Designing a helical minibinder against FliJ

The target is the flagellar protein FliJ from Limnohabitans, possibly a single domain of it: MRQARACWPVLVKKANDEVIQLQTELGQALARVDQLQASHQRLCNMYDEYRLKEQHTQTEALGMQASVNQRQFMVQLLNLQQRVALDLSKAQSTVAELRKKRILADIELQKMQALEEQDQLAVRRDQQKHEQRQLDELGVRQFNLRLQS

The starting binder has 68 residues: PEEVIRRFSPQDQRQLFIVIRAIRLFKRRGDRELYRGARRLFETIAARVAAGDPEAQRQFRRILEELR

A model of the two together, with the target as the first chain:
């Protein structure tokens, strides 16, 4: 008599756990992208406000020290903006990678579920064959008992 | 403690105040590396502005501590 193989429930669970883990990681990665996009937008707005105010109040040539201070500060602002842009690009790449992994994990889960279902169907068919043989044997025995008695 | 900033040039005030805004923004958003970068920028500007002014140096350190 065929019995269900114990490996399929274990493999389905492992595949399902992987999907759940990747969904969690993807959610965290998407939240990070949203956070960085918001920070980038606000930082850009702040820098535009500063540049416009400097442009408005600095219509004459600056002295040597004030010109150096302005250029050094603008470099530092650009560096900060570039760091946000780099972090955002990395976070977006992480999202893209996790989406690919999640698709593959979903496919693996579907495969394991299909193999488990096939095993369950094979067990059911074998049980039906066994039950039919038992019924056939009972019929023959009852017939034989009648002829003897 | 922000009152010490108002004693300096308009250029220095604008630079210090916008960096304070950036520190607050990155703290609210939890952007640790950007927060640290903005704090370093404040230290750089403060060192230039408060050169030779121990009282201003103390007040700038107090501002930075309050922004933790």

The site is a long, mostly helical face of FliJ. Its middle is hydrophobic, with Leu43, Met46, Tyr50, Phe73 and Leu80, and around it lie charged residues such as Arg32, Arg42, Glu49, Glu54, Arg83 and Asp87. The binder covers it with its second and third helices and the loop between them.

All structures here are computed, and each outcome is inferred from how a prediction model rates the interface, with nothing measured. Mutations are always in the binder, and each mutant is compared with the parent sequence, the best design so far.

We begin with R14N/D31N/I45V, and predicted affinity decreases sharply. In the parent sequence, Arg14 on the second helix lies against the target's Tyr50 and pairs with Glu54. Asp31, in the binder's loop, pairs with the target's Arg32, and Ile45 on the third helix touches its Phe73. Asparagine can keep neither salt bridge, a plausible cause, but the model cannot place this mutant reliably.

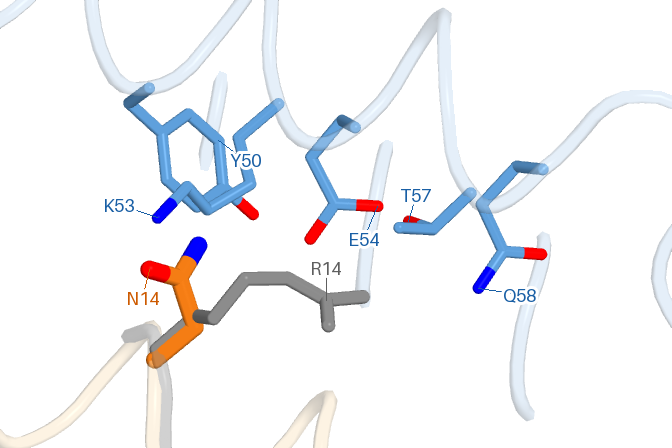
R14N overlaid on the parent pose near the target's Tyr50 and Glu54, with the old side chain gray, the new one orange and target residues blue. Here and below, any dashes link polar atoms that lie close in one sampled model; the text counts only contacts that most of the models share.

R14E/I18V/L25F is predicted to bind far worse, with no dependable pose. Glutamate at 14 would face the target's Glu54 with the same charge. Valine shortens Ile18, which nestles among the target's Met46, Tyr50 and Phe73, and phenylalanine adds bulk where Leu25 meets its Arg42. Any of these could contribute.

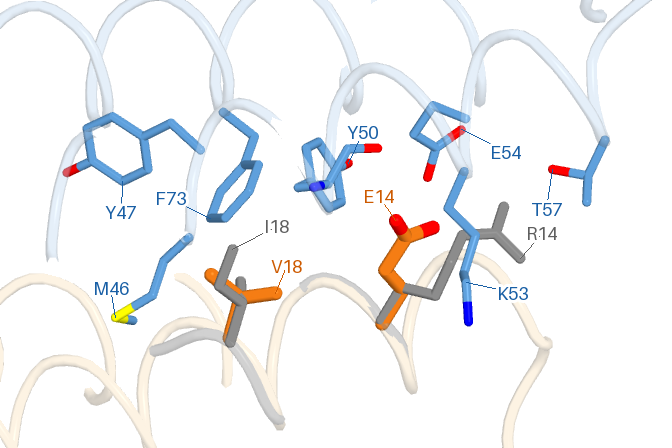
R14E and I18V overlaid on the parent pose, by the target's Met46, Tyr50, Glu54 and Phe73.

With R14H/Q15V/L25I, predicted affinity again drops steeply, and the placement is uncertain. Histidine is shorter than arginine and mostly neutral, a poor partner for the target's Glu54. The binder's Gln15 had rested on FliJ's Tyr50 and Phe73. Valine and isoleucine both branch close to the backbone, which may suit this helix less well.

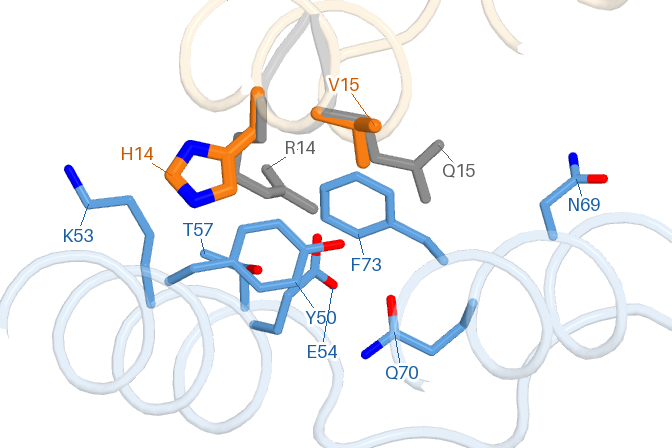
R14H and Q15V overlaid on the parent pose, near the target's Tyr50, Glu54 and Phe73.

V19I/R28T/R48F is predicted to bind worse. The binder takes a different pose: position 48 leaves the target's Asn69, and the new phenylalanine settles among its Leu36, Leu80, Arg83 and Val84. Position 19 loses the target's Phe73, and position 28 no longer approaches Arg42. The exposed aromatic ring may favor a competing arrangement.

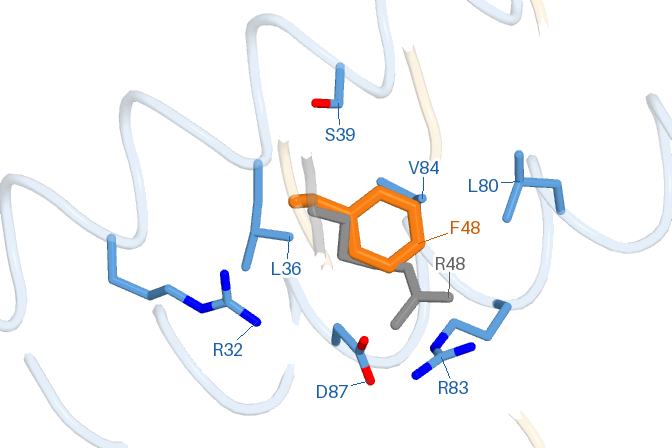
R48F with the parent overlaid on the mutant's pose, among the target's Leu36, Leu80, Arg83 and Val84.

For L34H/T44N/A51R, predicted affinity increases. Leu34, early in the third helix, lay against the target's Arg83 and Val84. Histidine keeps that packing and adds a hydrogen bond to Asp87, so a polar ring seems suited to this charged edge. The binder's Asn44 only grazes FliJ's Gln76, its Arg51 has no lasting contact, and its Asp31 loses its bonds to the target's Arg32 and Ser39. His34 is the likeliest contributor, though it is not tested alone. This becomes the parent sequence.

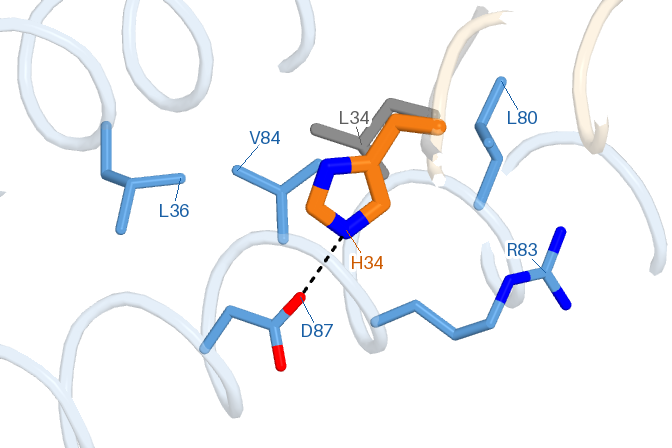
L34H beside the target's Arg83, Val84 and Asp87.

R21E/R29E/G37A is predicted to bind much worse. The binder's Arg21 had formed a salt bridge with the target's Glu49, and glutamate pairs with Arg42 instead. Glu29 keeps its backbone hydrogen bond to FliJ's Gln35 but no longer packs against it, while Ala37, like the glycine before it, only brushes the target. The binder's Ile18 also slips from Met46 toward Leu77. The new salt bridge apparently cannot make up for these changes.

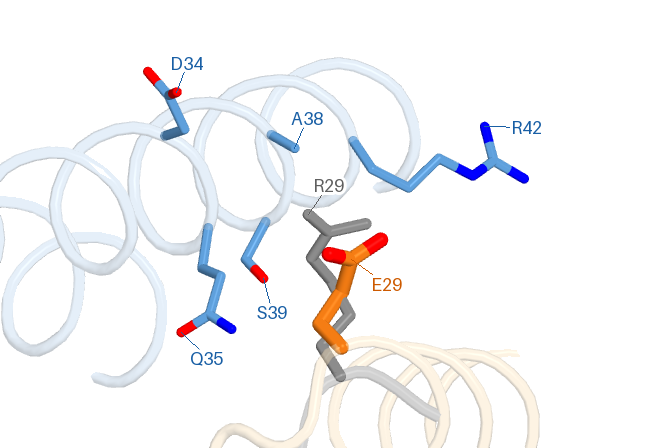
R29E near the target's Gln35, Ser39 and Arg42.

Q15N/R21G/E33Q brings a large decrease in predicted affinity and no trustworthy pose. In this parent, Gln15 hydrogen-bonds to the target's Tyr50, which the shorter asparagine may not reach. Glycine at 21 gives up contact with the target's Met46 and Glu49 and tends to loosen a helix. Neutralizing Glu33 should ease repulsion from FliJ's Asp87, but any benefit is hidden.

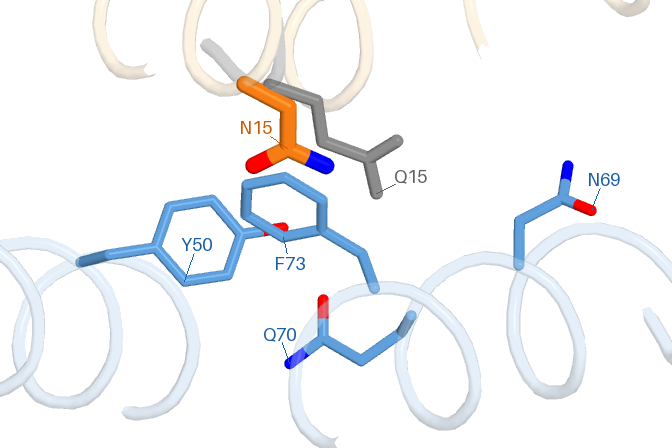
Q15N overlaid on the parent pose, by the target's Tyr50 and Phe73.

Q15T/F26L/R48S is predicted to bind far worse. The binder is repositioned, with residue 15 moving from the target's Tyr50 and Phe73 to Arg83. Residue 26 leaves the target's Leu43, Leu80 and Val84 for Met46 and Tyr50, and residue 48 leaves Asn69. With everything displaced, we cannot tell which mutation is responsible.

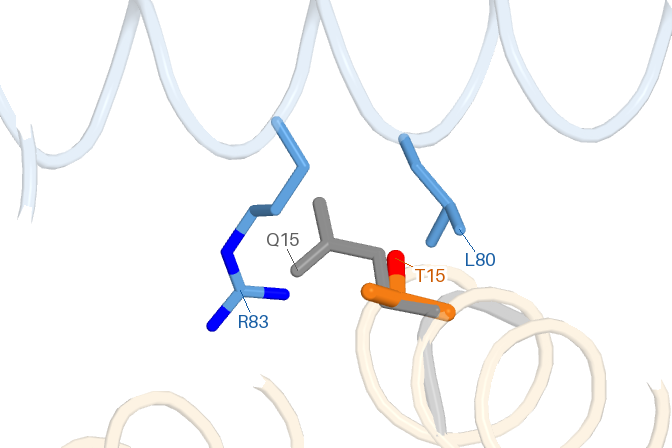
Q15T with the parent overlaid on the mutant's pose, near the target's Leu80 and Arg83.

Predicted affinity falls a long way with L25R/R28K/E33Y. Arginine at 25 puts a positive charge against the target's Arg42, where leucine had offered neutral packing. Lys28 has no stable partner, and Tyr33 hydrogen-bonds to FliJ's Arg83. Meanwhile the binder's Ile18, Arg21 and Phe26 lose the target's Tyr50, Met46 and Leu80, respectively, so repulsion may be disturbing the helix's seat.

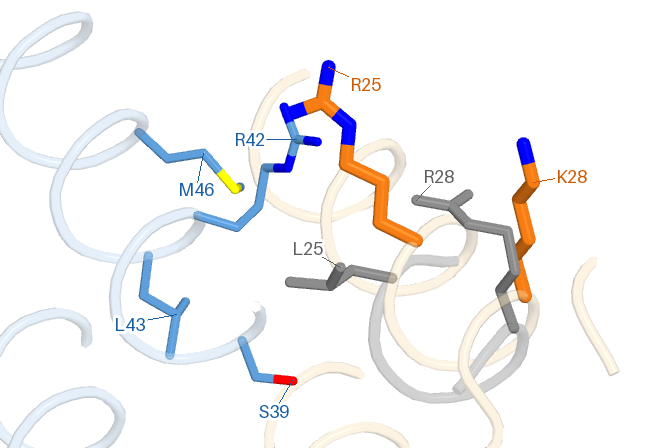
L25R and R28K around the target's Ser39, Arg42 and Leu43.

Q15Y/I18V/H34S is predicted to bind much worse, and the model finds no convincing placement. Tyrosine adds bulk beside the target's Tyr50 and Phe73, while valine trims the neighboring hydrophobic contact. Serine is probably too short to reproduce the packing of His34 and its bond to FliJ's Asp87.

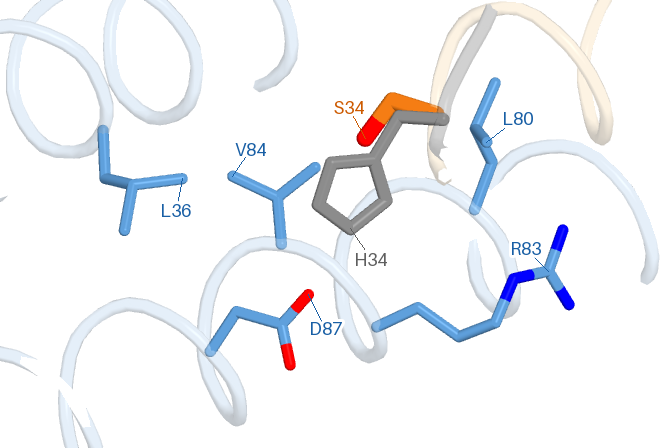
H34S overlaid on the parent pose, by the target's Arg83, Val84 and Asp87.

Q15Y/R29L/R48Q also decreases predicted affinity greatly, leaving the pose uncertain. Leucine at 29 would remove a like charge near the target's Arg42, and glutamine shortens the side chain that rests on its Asn69. Tyr15 is shared with the previous mutant, which casts suspicion on the large ring without isolating it.

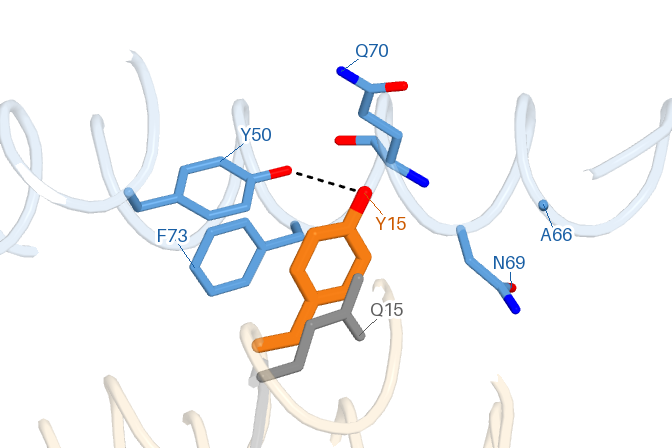
Q15Y among the target's Tyr50, Asn69, Gln70 and Phe73.

For I18Y/R28W/A38M, the prediction is far worse binding, without a reliable pose. Tyrosine must fit where Ile18 sits among the target's Met46, Tyr50 and Phe73. Tryptophan brings a large ring near its Arg42, and methionine lengthens an alanine already skimming its Leu80. Crowding is a reasonable guess.

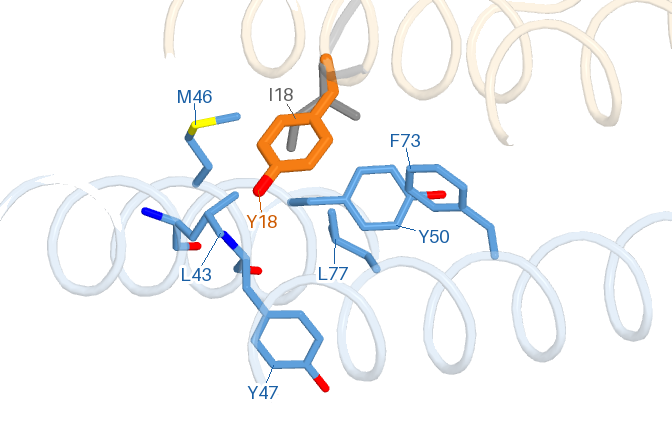
I18Y overlaid on the parent pose, among the target's Met46, Tyr50 and Phe73.

R14Y/R28K/R29E lowers predicted affinity sharply. Tyr14 still packs against the target's Tyr50 and Lys53, but trades the Glu54 salt bridge for a hydrogen bond to Glu49. Lys28 remains a like charge near FliJ's Arg42, while Glu29 forms a salt bridge with it. The binder's Ile18 loses Tyr50. These losses seem to outweigh the new bonds, and every mutant lacking Arg14 has fared badly.

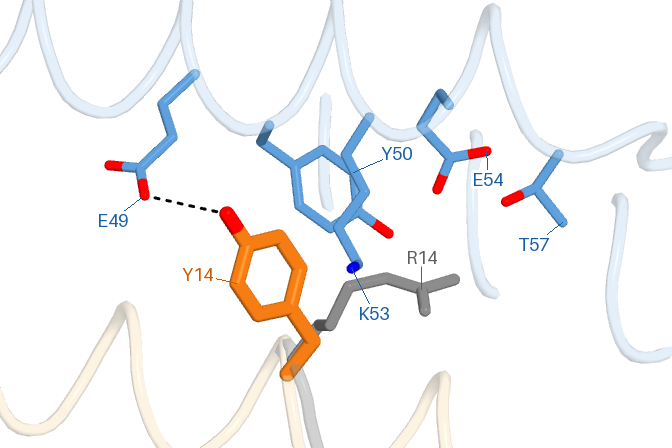
R14Y near the target's Glu49, Tyr50, Lys53 and Glu54.

R29Q/I45V/R61D is predicted to bind better. Glutamine, at the end of the second helix, keeps the packing and backbone hydrogen bond with the target's Gln35 while removing a positive charge near Arg42. Val45 still touches FliJ's Phe73, so this mutation, seen in the first mutant, can be tolerated. Asp61 on the fourth helix has no persistent contact, and the binder's Asp31 regains its salt bridge to the target's Arg32. Reduced repulsion may explain the gain, and this is our new parent sequence.

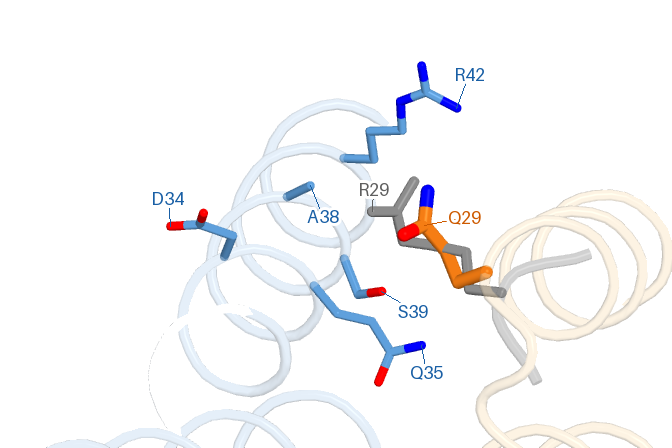
R29Q beside the target's Gln35, Ala38 and Arg42.

With P1G/F26L/R28E, predicted affinity increases. Glutamate at 28 turns repulsion from the target's Arg42 into a salt bridge, the most obvious chemical gain. Leu26 keeps FliJ's Leu43 but gives up Ser39, Leu80 and Val84, so the aromatic ring is dispensable here. Gly1 makes no steady contact. Farther along, the binder's Gln11 and Gln15 gain hydrogen bonds to the target's Asn69 and Gln70, while Arg14 and Gln15 stop packing on Tyr50. All three mutations pass into the parent sequence.

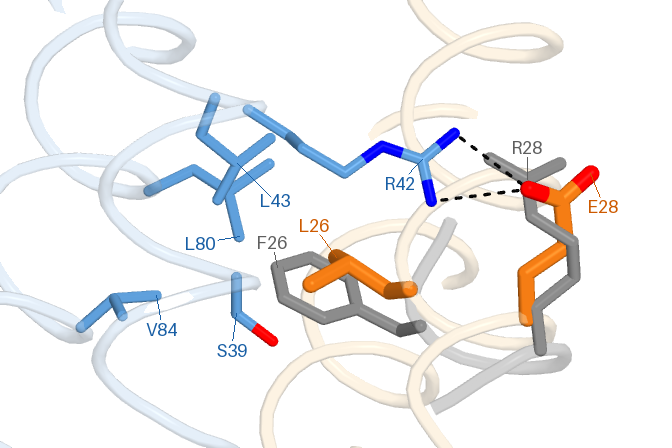
F26L and R28E near the target's Arg42, Leu43 and Leu80.

Q15Y/D31W/H34E is predicted to bind far worse, with no settled pose. Tyrosine replaces the glutamine now bonded to the target's Gln70. Tryptophan cannot reproduce the bonds from Asp31 to FliJ's Arg32 and Ser39, and glutamate at 34 would put a negative charge beside its Asp87.

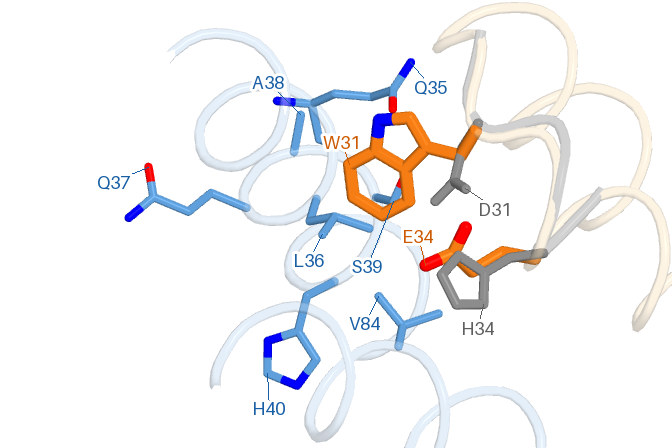
D31W and H34E overlaid on the parent pose, near the target's Gln35, Ser39 and Val84.

A38K/L41V/V45Y produces a steep decrease in predicted affinity, and again the placement is unreliable. All three sit on the third helix. Lysine brings a charge against the target's Leu80, valine shortens the leucine spanning its Phe73, Gln76 and Leu77, and tyrosine may crowd Phe73. This surface probably prefers the parent's compact, nonpolar fit.

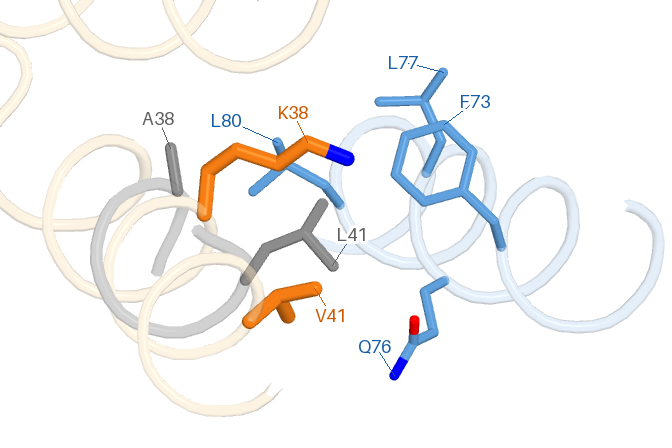
A38K and L41V overlaid on the parent pose, by the target's Phe73, Gln76, Leu77 and Leu80.

The best design overall carries P1G/F26L/R28E/R29Q/L34H/T44N/I45V/A51R/R61D. It is predicted to bind far better than the start, with a confidently modelled interface: GEEVIRRFSPQDQRQLFIVIRAIRLLKEQGDREHYRGARRLFENVAARVARGDPEAQRQFDRILEELR

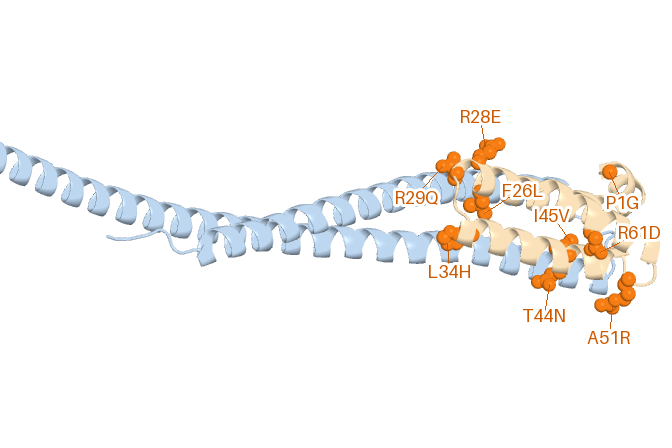
The final complex, with the target pale blue, the binder pale orange and side chains that differ from the start as orange spheres.

So what does FliJ want from a binder? Remembering that mutations always came in groups, we can say that the predictions favor a center of small to medium aliphatic side chains. Binder Ile18, Val19, Leu41 and Val45 surround the target's Phe73, Leu25 and Leu26 cover its Leu43, and Ala38 meets its Leu80.

Around that center, they favor matched charges: binder Arg14 and Arg21 opposite the target's Glu54 and Glu49, and binder Glu28 and Asp31 opposite its Arg42 and Arg32. Glutamine suits binder positions 15 and 29, and histidine at 34 reaches the target's Asp87.

The predictions argue against replacing the binder's Arg14, Gln15, Ile18 or Arg21, putting bulky rings in the center, or placing positive charge beside the target's Arg42. An acid near Arg42 is not enough, however, since mutants with one at 21 or 29 were predicted to bind far worse. A new salt bridge seems to help only when the existing ones survive.